The target is an EfeO-type cupredoxin-like domain-containing protein from Halorubrum. The site on it spans several strands and their adjoining loops, where acidic side chains surround a hydrophobic patch.

Target sequence: MKRREYLGCVSIMSVTMLSGCSGLDAEESGTVRAPDDALHNIDVEQGQTIRVEIDNREGFATDVILEDPGGNDVFNEIVETEGSFTHTAEQSGVFRVIIFPDGTASYEIYIED

The starting binder was an antibody Fv, with heavy and light variable domains: VH: EVQLVESGGGLVQPGGSLRLSCAASEIPFRYFSLRWVRQAPGKGLEWVSDIDYSGDTDYADSVKGRFSISRDNSKNTMYLQMSDLRAEDTAVYYCARGAPGSPYRYYVWGQGTTVTVSS VL: DIQMTQSPASLSASVGDRVTISCQASQDVSRGLNWYQHKPGRAPKLLIFDVTHRFTGVPSRFSGSGSGTHFTLTISSLQPEDIATYYCLQNYEPPFTFGGGTKVEIK

The predicted pose of the binder on its target:
């Protein structure tokens, strides 16, 4: 479910998001099915929060991994139904979101200030 | 859909050596436990060797001492070094992997590379 | 080493038939029993893991059962695309071992 704006949303969102909508557009989104995996490189500034939403639509589980610019795992989680995971960047750079479904997973990746 | 690519197969004389490679394009190999499985002509599937995500290795009795599995995570590649090759090593060799949360559930496979040991 | 004995070695059945393939381990393999489908010229394909769990995309006509040392793969209604050789694999302890395979053909 991706949209930039919709009615009924109000937010303490910074002035930058006061368009009358609380919805945020995903930086990346999609559906991935085994044996394929998803890999997304995202440019992130220090202090921004990365949020990854996973919906395990089919299969037993989906692994989701966030790597920092140095290649270190920030989180490595297993999702059996659905999950939401966040990290506030301690450095600017390219982070990688890697998604390993054993069935079918849908995902959304947000960058929040 | 196939995500792993084997290479390095070919024709080799008995007693010779080959190195097989198994690679994926963008996904970091450091998360995976990796497996080689082979099938000789007219025969069933045979497990050959594993290397897990921590680097621990296991080998089938038929290849111990002659084959060496290794990984180079910086190159996203697994290797099978085969030495002292024999006619019975003639086979299609497949590589396989699981996922981080199910490392030993080998469900991603390559299409195989053929090794022929013949004079 | 754990020996895996599959039976039958081959079978022929009509489309729509129920097909049963047996796999026996020489010792307890706990739930470390997987089933693979292998068609000539293709990579092996995981059907069932941990005795009973169907892998994604595998048709519901495939099911696994059993415990301890005796395991069964069932195809409830054989289809033309199910022509293949089926292997059990004990994935419990090294050296890991496949059964000898069961070749399934349509009459």
């Amino acid at each position: 479910m991706k949209r930039r704006e919709y009615l009924g949303c109000v937010s303490i969102m910074s002035v930058t998001m006061l368009s009358g909508c609380s919805g945020l557009d995903a930086e990346e989104s999609g559906t991935v099915r085994a044996p394929d995996d998803a890999l997304h490189n995202i440019d992130v500034e220090q202090g921004q929060t990365i949020r990854v939403e996973i919906d395990n639509r089919e299969g037993f589980a989906t692994d989701v991994i966030l790597e920092d610019p140095g290649g270190n795992d920030v989180f490595n989680e297993i999702v059996e139904t659905e999950g939401s995971f966040t990290h506030t960047a301690e450095q600017s750079g390219v982070f990688r979101v890697i998604i390993f479904p054993d069935g079918t997973a849908s995902y959304e990746i947000y960058i929040e200030d | 859909e196939v995500q792993l690519v084997e290479s390095g197969g070919g024709l080799v004389q008995p007693g010779g050596s080959l190195r097989l490679s198994c690679a994926a394009s963008e996904i970091p190999f450091r998360y995976f436990s990796l497996r080689w499985v082979r099938q000789a002509p007219g025969k069933g599937l045979e497990w050959v060797s594993d290397i897990d995500y921590s680097g621990d290795t296991d080998y089938a009795d038929s290849v111990k001492g002659r084959f060496s599995i290794s990984r180079d995570n910086s190159k996203n590649t697994m290797y099978l070094q085969m030495s002292d090759l024999r006619a019975e090593d003639t086979a299609v060799y497949y590589c396989a992997r699981g996922a981080p949360g199910s490392p030993y559930r080998y469900y991603v496979w390559g299409q195989g590379t053929t090794v022929t040991v013949s004079s | 080493d754990i020996q895996m004995t599959q039976s039958p070695a081959s079978l022929s059945a009509s489309v729509g038939d129920r097909v049963t393939i047996s796999c026996q381990a020489s010792q307890d393999v706990s739930r470390g029993l997987n089933w693979y489908q292998h068609k000539p010229g293709r990579a092996p394909k995981l059907l069932i893991f941990d005795v009973t769990h169907r892998f994604t995309g595998v048709p519901s006509r495939f099911s696994g059962s059993g415990s301890g040392t005796h395991f069964t793969l069932t195809i409830s209604s054989l289809q033309p695309e199910d022509i293949a050789t089926y292997y059990c694999l004990q994935n419990y302890e090294p050296p890991f071992t496949f059964g000898g395979g069961t070749k399934v053909e349509i009459k």

Residues are numbered sequentially along each chain, not by an antibody scheme. All structures and effects were computed, with outcomes judged from modelled interfaces rather than experiments. Each step was compared with the baseline, the best design up to that point.

## Step 1: heavy P28V+R97L

Heavy Pro28, in CDR-H1, rested against the target's Ile98, and heavy Arg97, in CDR-H3, formed a salt bridge with its Asp37. The pair of swaps ranked lower and was dropped. No reliable binding mode emerged, so the loss of the salt bridge is only a possible cause.

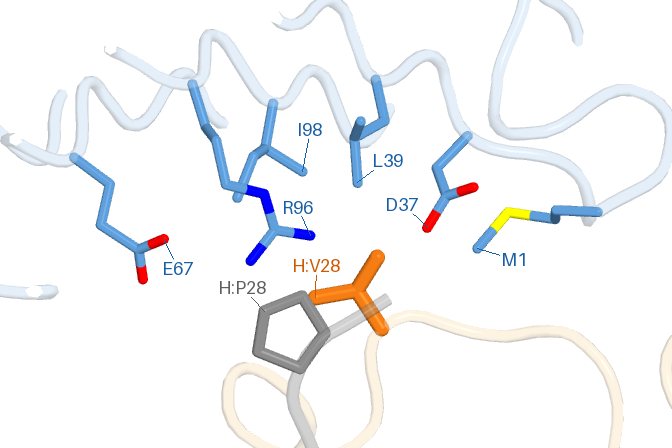
Heavy P28V near target Asp37, Leu39 and Ile98, with the old side chain gray, the new one orange and target residues blue. Throughout, dashed lines are the polar contacts of just the one model drawn; some don't hold up in repeat predictions, and the text doesn't count them.

## Step 2: heavy P28T+Y53R

Heavy Pro28 still touched the target's Ile98, while heavy Tyr53, in CDR-H2, had no stable contact. This variant outperformed the start by a wide margin in silico and became the baseline.

Thr28 hydrogen-bonded to target Asp37 and leaned on Leu39, and Arg53 formed salt bridges with target Glu67 and Asp73. The binder shifted, and heavy Arg30 gave up its own bridge to Asp73. Both new side chains plausibly suited the acidic surface, though this step could not divide the credit.

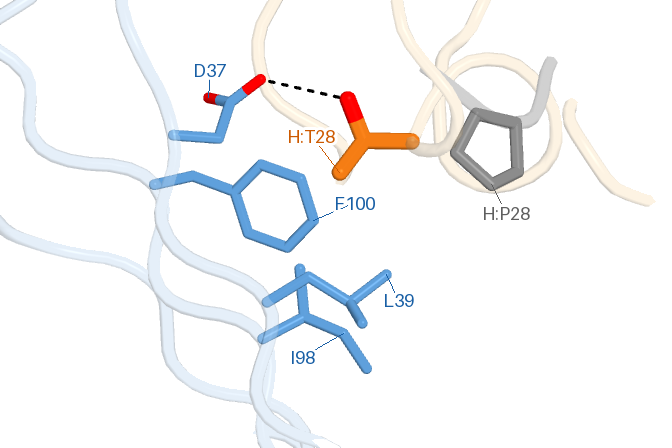
Heavy P28T near target Asp37 and Leu39, with the old binder overlaid on the new pose.

## Step 3: heavy G101S + light G32Y

Heavy Gly101, in CDR-H3, hydrogen-bonded through its backbone to target Asp63; light Gly32, in CDR-L1, made no lasting contact. The variant scored below the baseline and was set aside. Ser101 kept the backbone bond, added another to Asp63 and touched target Ile78, while Tyr32 found no partner. These contacts did not explain the decline.

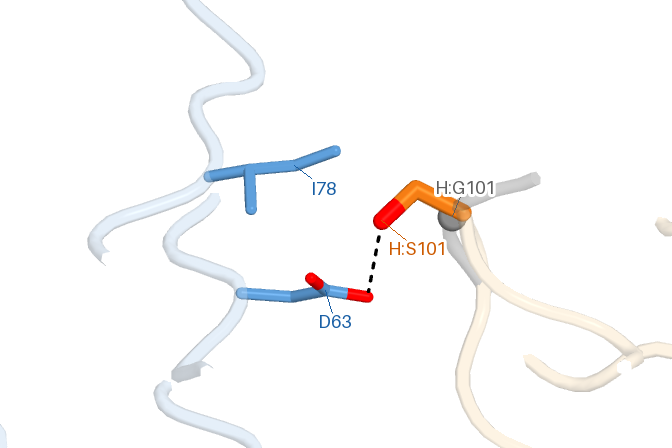
Heavy G101S beside target Asp63 and Ile78.

## Step 4: heavy R30Y+R53Y

Heavy Arg30 paired with target Glu67, close to the like-charged Arg96, and heavy Arg53 bridged Glu67 and Asp73. With both replaced, the design was predicted to bind far worse and was discarded. It could not be placed reliably on the target, perhaps because this acidic patch had lost both positive partners.

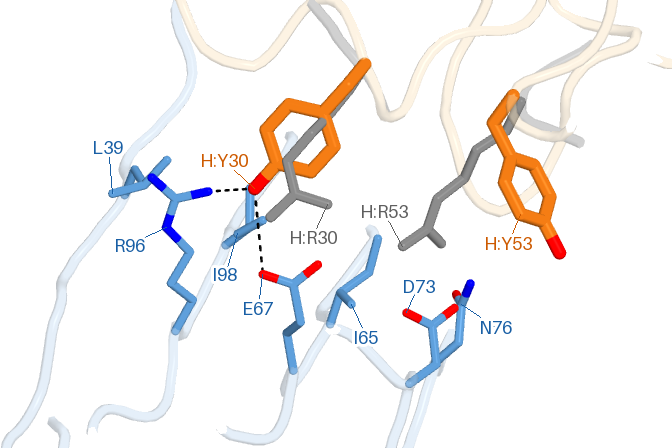
Heavy R30Y+R53Y near target Glu67, Asp73 and Arg96.

## Step 5: heavy F32H

Heavy Phe32, in CDR-H1, lay against target Phe100. The swap ranked higher and was carried forward. His32 preserved that ring contact and added a hydrogen bond to target Asp37, against which heavy Thr28 now also nestled. A polar ring seemed to suit this border between hydrophobic and acidic surface.

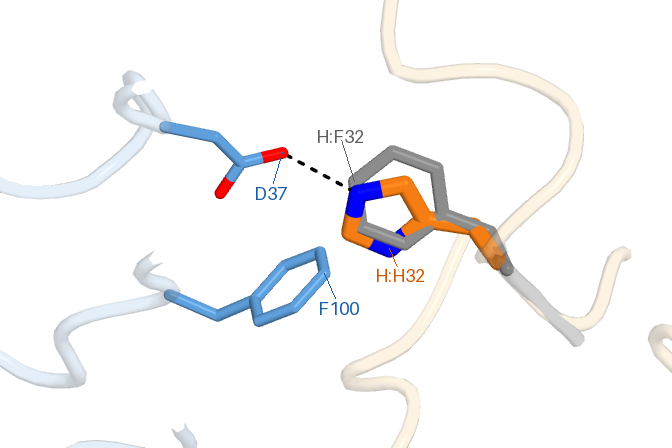
Heavy F32H with target Asp37 and Phe100.

## Step 6: heavy R97V + light F55Y

Heavy Arg97 bridged to target Asp37 and hydrogen-bonded to the Pro35 backbone; light Phe55, in CDR-L2, touched target Asp102. The combination underperformed badly in silico and was not kept.

Val97 lost hold of the target, and Tyr55 only grazed it. The binder moved, and heavy Thr28 parted from Asp37. Arg97 may have anchored this loop of the target, although it was never swapped alone.

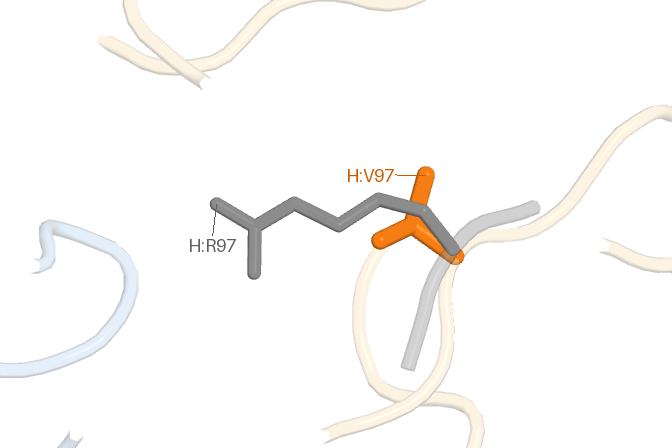
Heavy R97V, with the old binder overlaid on the new pose and no target residue near enough to draw.

## Step 7: heavy R53Y

This swap restored the original tyrosine where heavy Arg53 bridged target Glu67 and Asp73. It scored far below the baseline, so arginine stayed. Tyr53 touched and hydrogen-bonded to Asp73, but a neutral ring could replace neither salt bridge. Arg53 therefore probably supplied an important part of the gain in step 2.

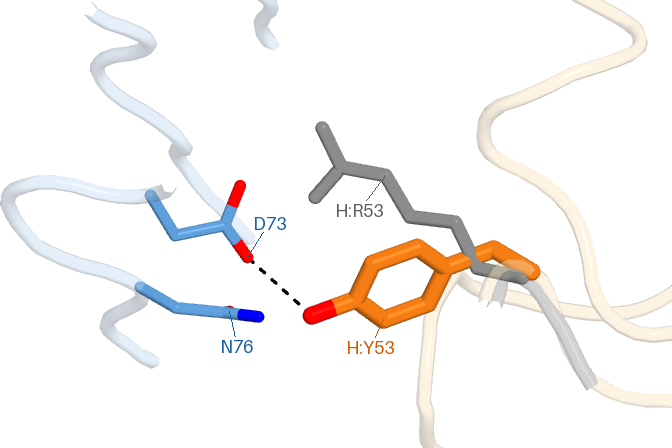
Heavy R53Y near target Asp73 and Asn76, with the old binder overlaid on the new pose.

## Step 8: heavy R105Y

Heavy Arg105, in CDR-H3, formed salt bridges with target Asp63 and Asp102. The variant ranked about level, and the baseline stood. Tyr105 lay against Asp102 and hydrogen-bonded to it, which apparently sufficed. Unlike heavy position 53, this position tolerated losing its charge.

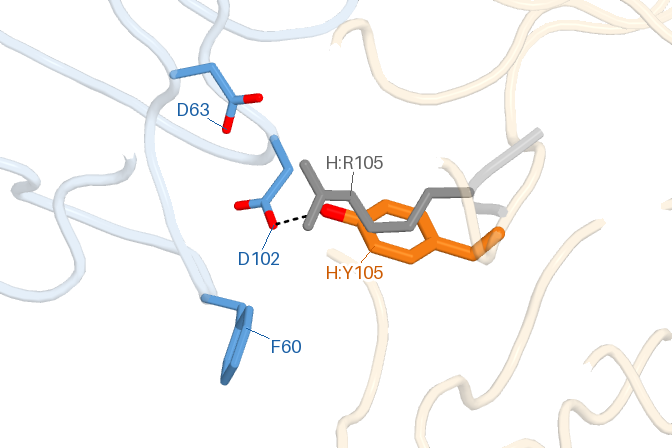
Heavy R105Y among target Phe60, Asp63 and Asp102.

## Step 9: heavy Y31L+Y107K

Heavy Tyr31, in CDR-H1, covered target Ile98 and Phe100 and hydrogen-bonded to Glu67; heavy Tyr107, in CDR-H3, touched target Pro35. Predicted binding was much worse, and both swaps were dropped.

Leu31 kept the hydrophobic contacts but had no hydroxyl for Glu67. Lys107 traded Pro35 for a hydrogen bond to the target's Pro101 backbone. Either lost tyrosine could have been responsible.

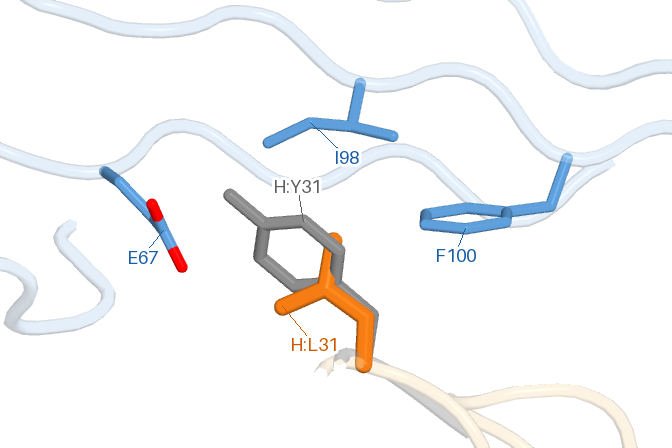
Heavy Y31L near target Glu67, Ile98 and Phe100, with the old binder overlaid on the new pose.

## Step 10: heavy R53K

Lysine kept the positive charge with which heavy Arg53 engaged target Glu67 and Asp73. The design ranked lower and was not adopted. Lys53 bridged only to Asp73, suggesting that arginine's broad guanidinium group was better able to span both carboxylates. The decline was smaller than with tyrosine, consistent with charge providing part of the benefit.

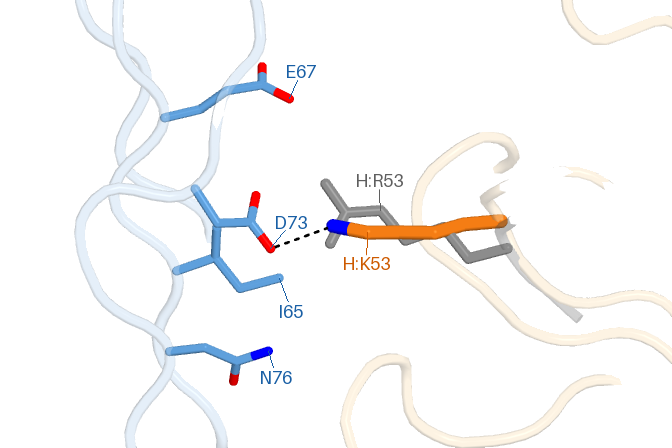
Heavy R53K near target Glu67 and Asp73.

## Step 11: heavy S102R + light F55P

Heavy Ser102, in CDR-H3, just brushed target Asp63, and light Phe55 lay against target Asp102. Together the swaps scored above the baseline and were kept.

Arg102 only skimmed target Ile78, and Pro55 made no stable contact. Nearby, however, heavy Arg105 gained target Phe60, and heavy Tyr107 left Pro35 to hydrogen-bond with Asp102. The benefit may have been indirect, and neither swap could be credited alone.

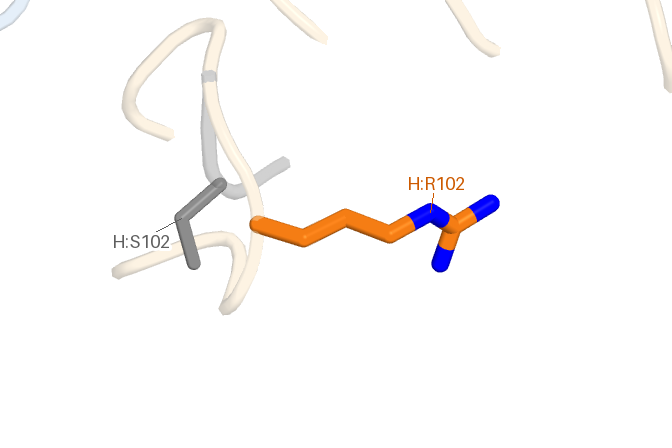
Heavy S102R, with no target residue near enough to draw.

## Step 12: heavy P100V + light H53N

Heavy Pro100, in CDR-H3, sat against target Asp63 and Phe100; light His53, in CDR-L2, met target Phe60. The pair underperformed in silico and was set aside. Val100 retained only Phe100, and although Asn53 still reached Phe60, heavy Arg105 no longer did. Either swap might have loosened the fit.

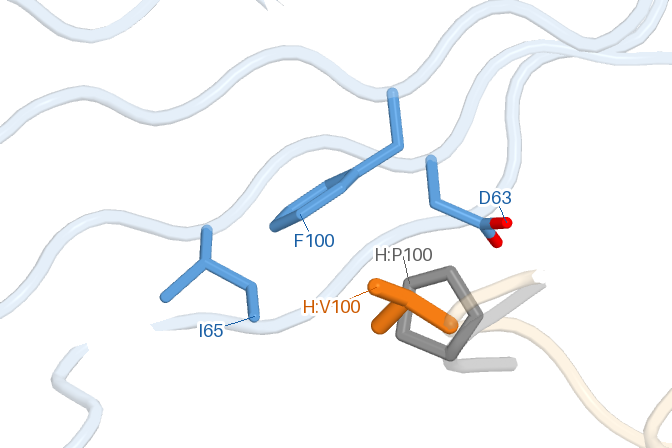
Heavy P100V, from the paired swap, near target Asp63, Ile65 and Phe100.

## Step 13: heavy P100V

Heavy Pro100, the neighbor of target Asp63 and Phe100, was now swapped alone. This design ranked lower, leaving proline in place. Val100 again lost Asp63, so proline's compact, rigid ring may have helped shape the loop against the target.

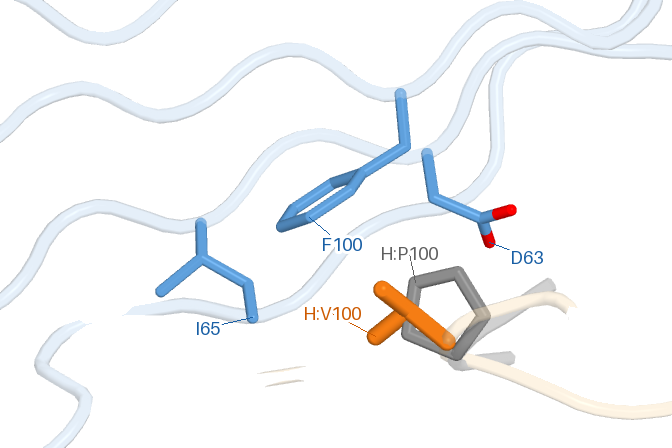
Heavy P100V alone, near target Asp63, Ile65 and Phe100.

## Step 14: light H53N

The other half of the pair replaced light His53, which touched target Phe60. It was predicted to bind worse and was dropped. Asn53 kept that contact, but the binder shifted, separating heavy Pro100 from target Asp63 and heavy Arg105 from Phe60. Histidine's ring perhaps seated the binder better than a small amide did.

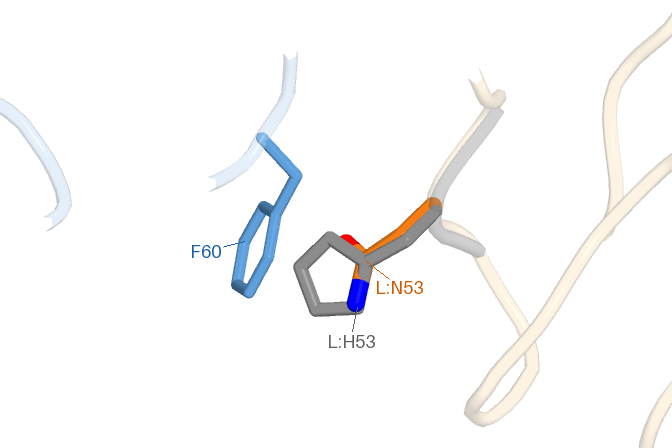
Light H53N beside target Phe60, with the old binder overlaid on the new pose.

## Step 15: heavy P100L

A larger hydrophobic residue replaced heavy Pro100 against target Asp63 and Phe100. The result scored below the baseline and was not kept. Leu100 touched target Ile65 and Phe100 but, like valine, lost Asp63; heavy Arg105 also left Phe60. Loop shape appeared to matter more than hydrophobic bulk.

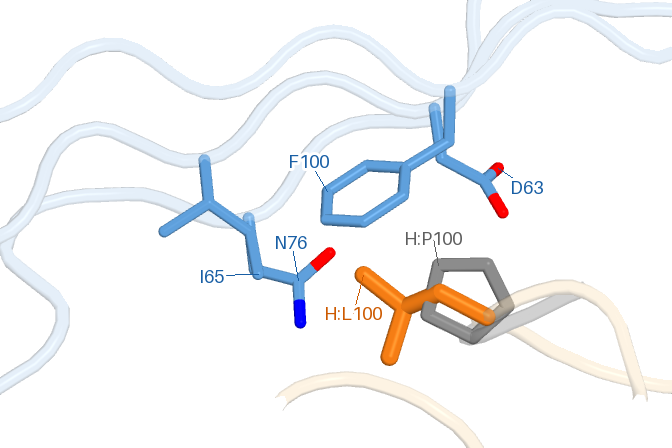
Heavy P100L among target Asp63, Ile65 and Phe100.

## Step 16: heavy R30K+G101S

Heavy Arg30 bridged to target Glu67 near Arg96, and the backbone of heavy Gly101 bonded to target Asp63. The ranking was essentially unchanged, so the baseline remained. Lys30 scarcely reached Glu67, while Ser101 again added a bond to Asp63 and a contact with target Ile78. The effects may have cancelled, or both may have been small.

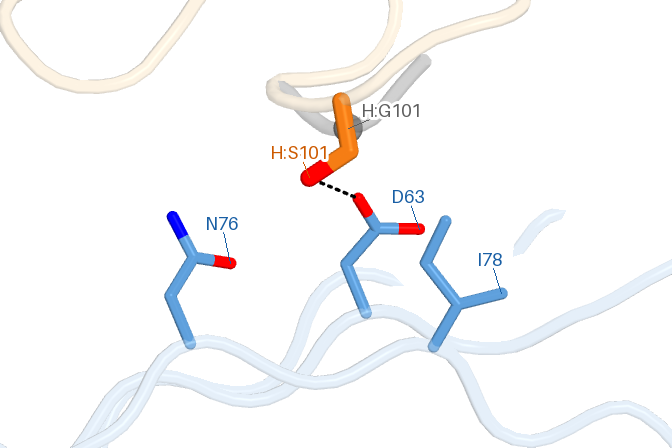
Heavy G101S near target Asp63, Asn76 and Ile78.

## Step 17: heavy H32I + light F49W

Heavy His32 engaged target Asp37 and Phe100, and the light framework residue Phe49 touched target Phe60. The variant ranked lower and was discarded.

Trp49 reached both Phe60 and target Asp102, but Ile32 lost the Asp37 bond and only grazed Phe100. Heavy Arg97 also released the target's Pro35 backbone. This fitted the preference for histidine seen in step 5, though tryptophan may have contributed.

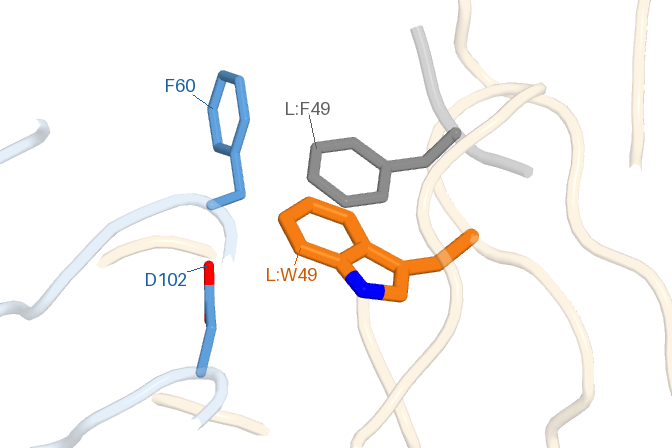
Light F49W with target Phe60 and Asp102.

## What the predictions favor

The best design came from step 11 and carried heavy P28T+F32H+Y53R+S102R and light F55P. It ranked far above the start, with a confidently modelled interface.

Final sequence: VH: EVQLVESGGGLVQPGGSLRLSCAASEITFRYHSLRWVRQAPGKGLEWVSDIDRSGDTDYADSVKGRFSISRDNSKNTMYLQMSDLRAEDTAVYYCARGAPGRPYRYYVWGQGTTVTVSS VL: DIQMTQSPASLSASVGDRVTISCQASQDVSRGLNWYQHKPGRAPKLLIFDVTHRPTGVPSRFSGSGSGTHFTLTISSLQPEDIATYYCLQNYEPPFTFGGGTKVEIK

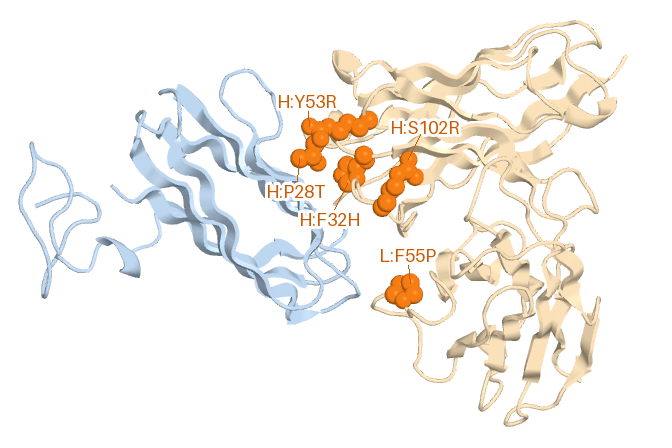
The whole final complex, with the target pale blue, the binder pale orange and side chains that differ from the start as orange spheres.

The predictions favored polar partners for the target's acids, arranged around ring contacts with its hydrophobic patch. The clearest preference was for arginine at heavy 53, spanning target Glu67 and Asp73. Target Asp37 was well served by hydrogen bonds from heavy Thr28 and His32, with heavy Arg97 holding the nearby Pro35 backbone. Heavy Tyr31, His32 and Pro100 covered target Phe100, and light Phe49 and His53 met target Phe60. Beside target Asp102, heavy 105 accepted either arginine or tyrosine.

The swaps to avoid, by these predictions, were lysine or tyrosine at heavy 53, valine or leucine at heavy 100, and asparagine at light 53. Aliphatic residues at heavy 31, 32 and 97 also looked unfavorable, although they were tested only alongside other swaps.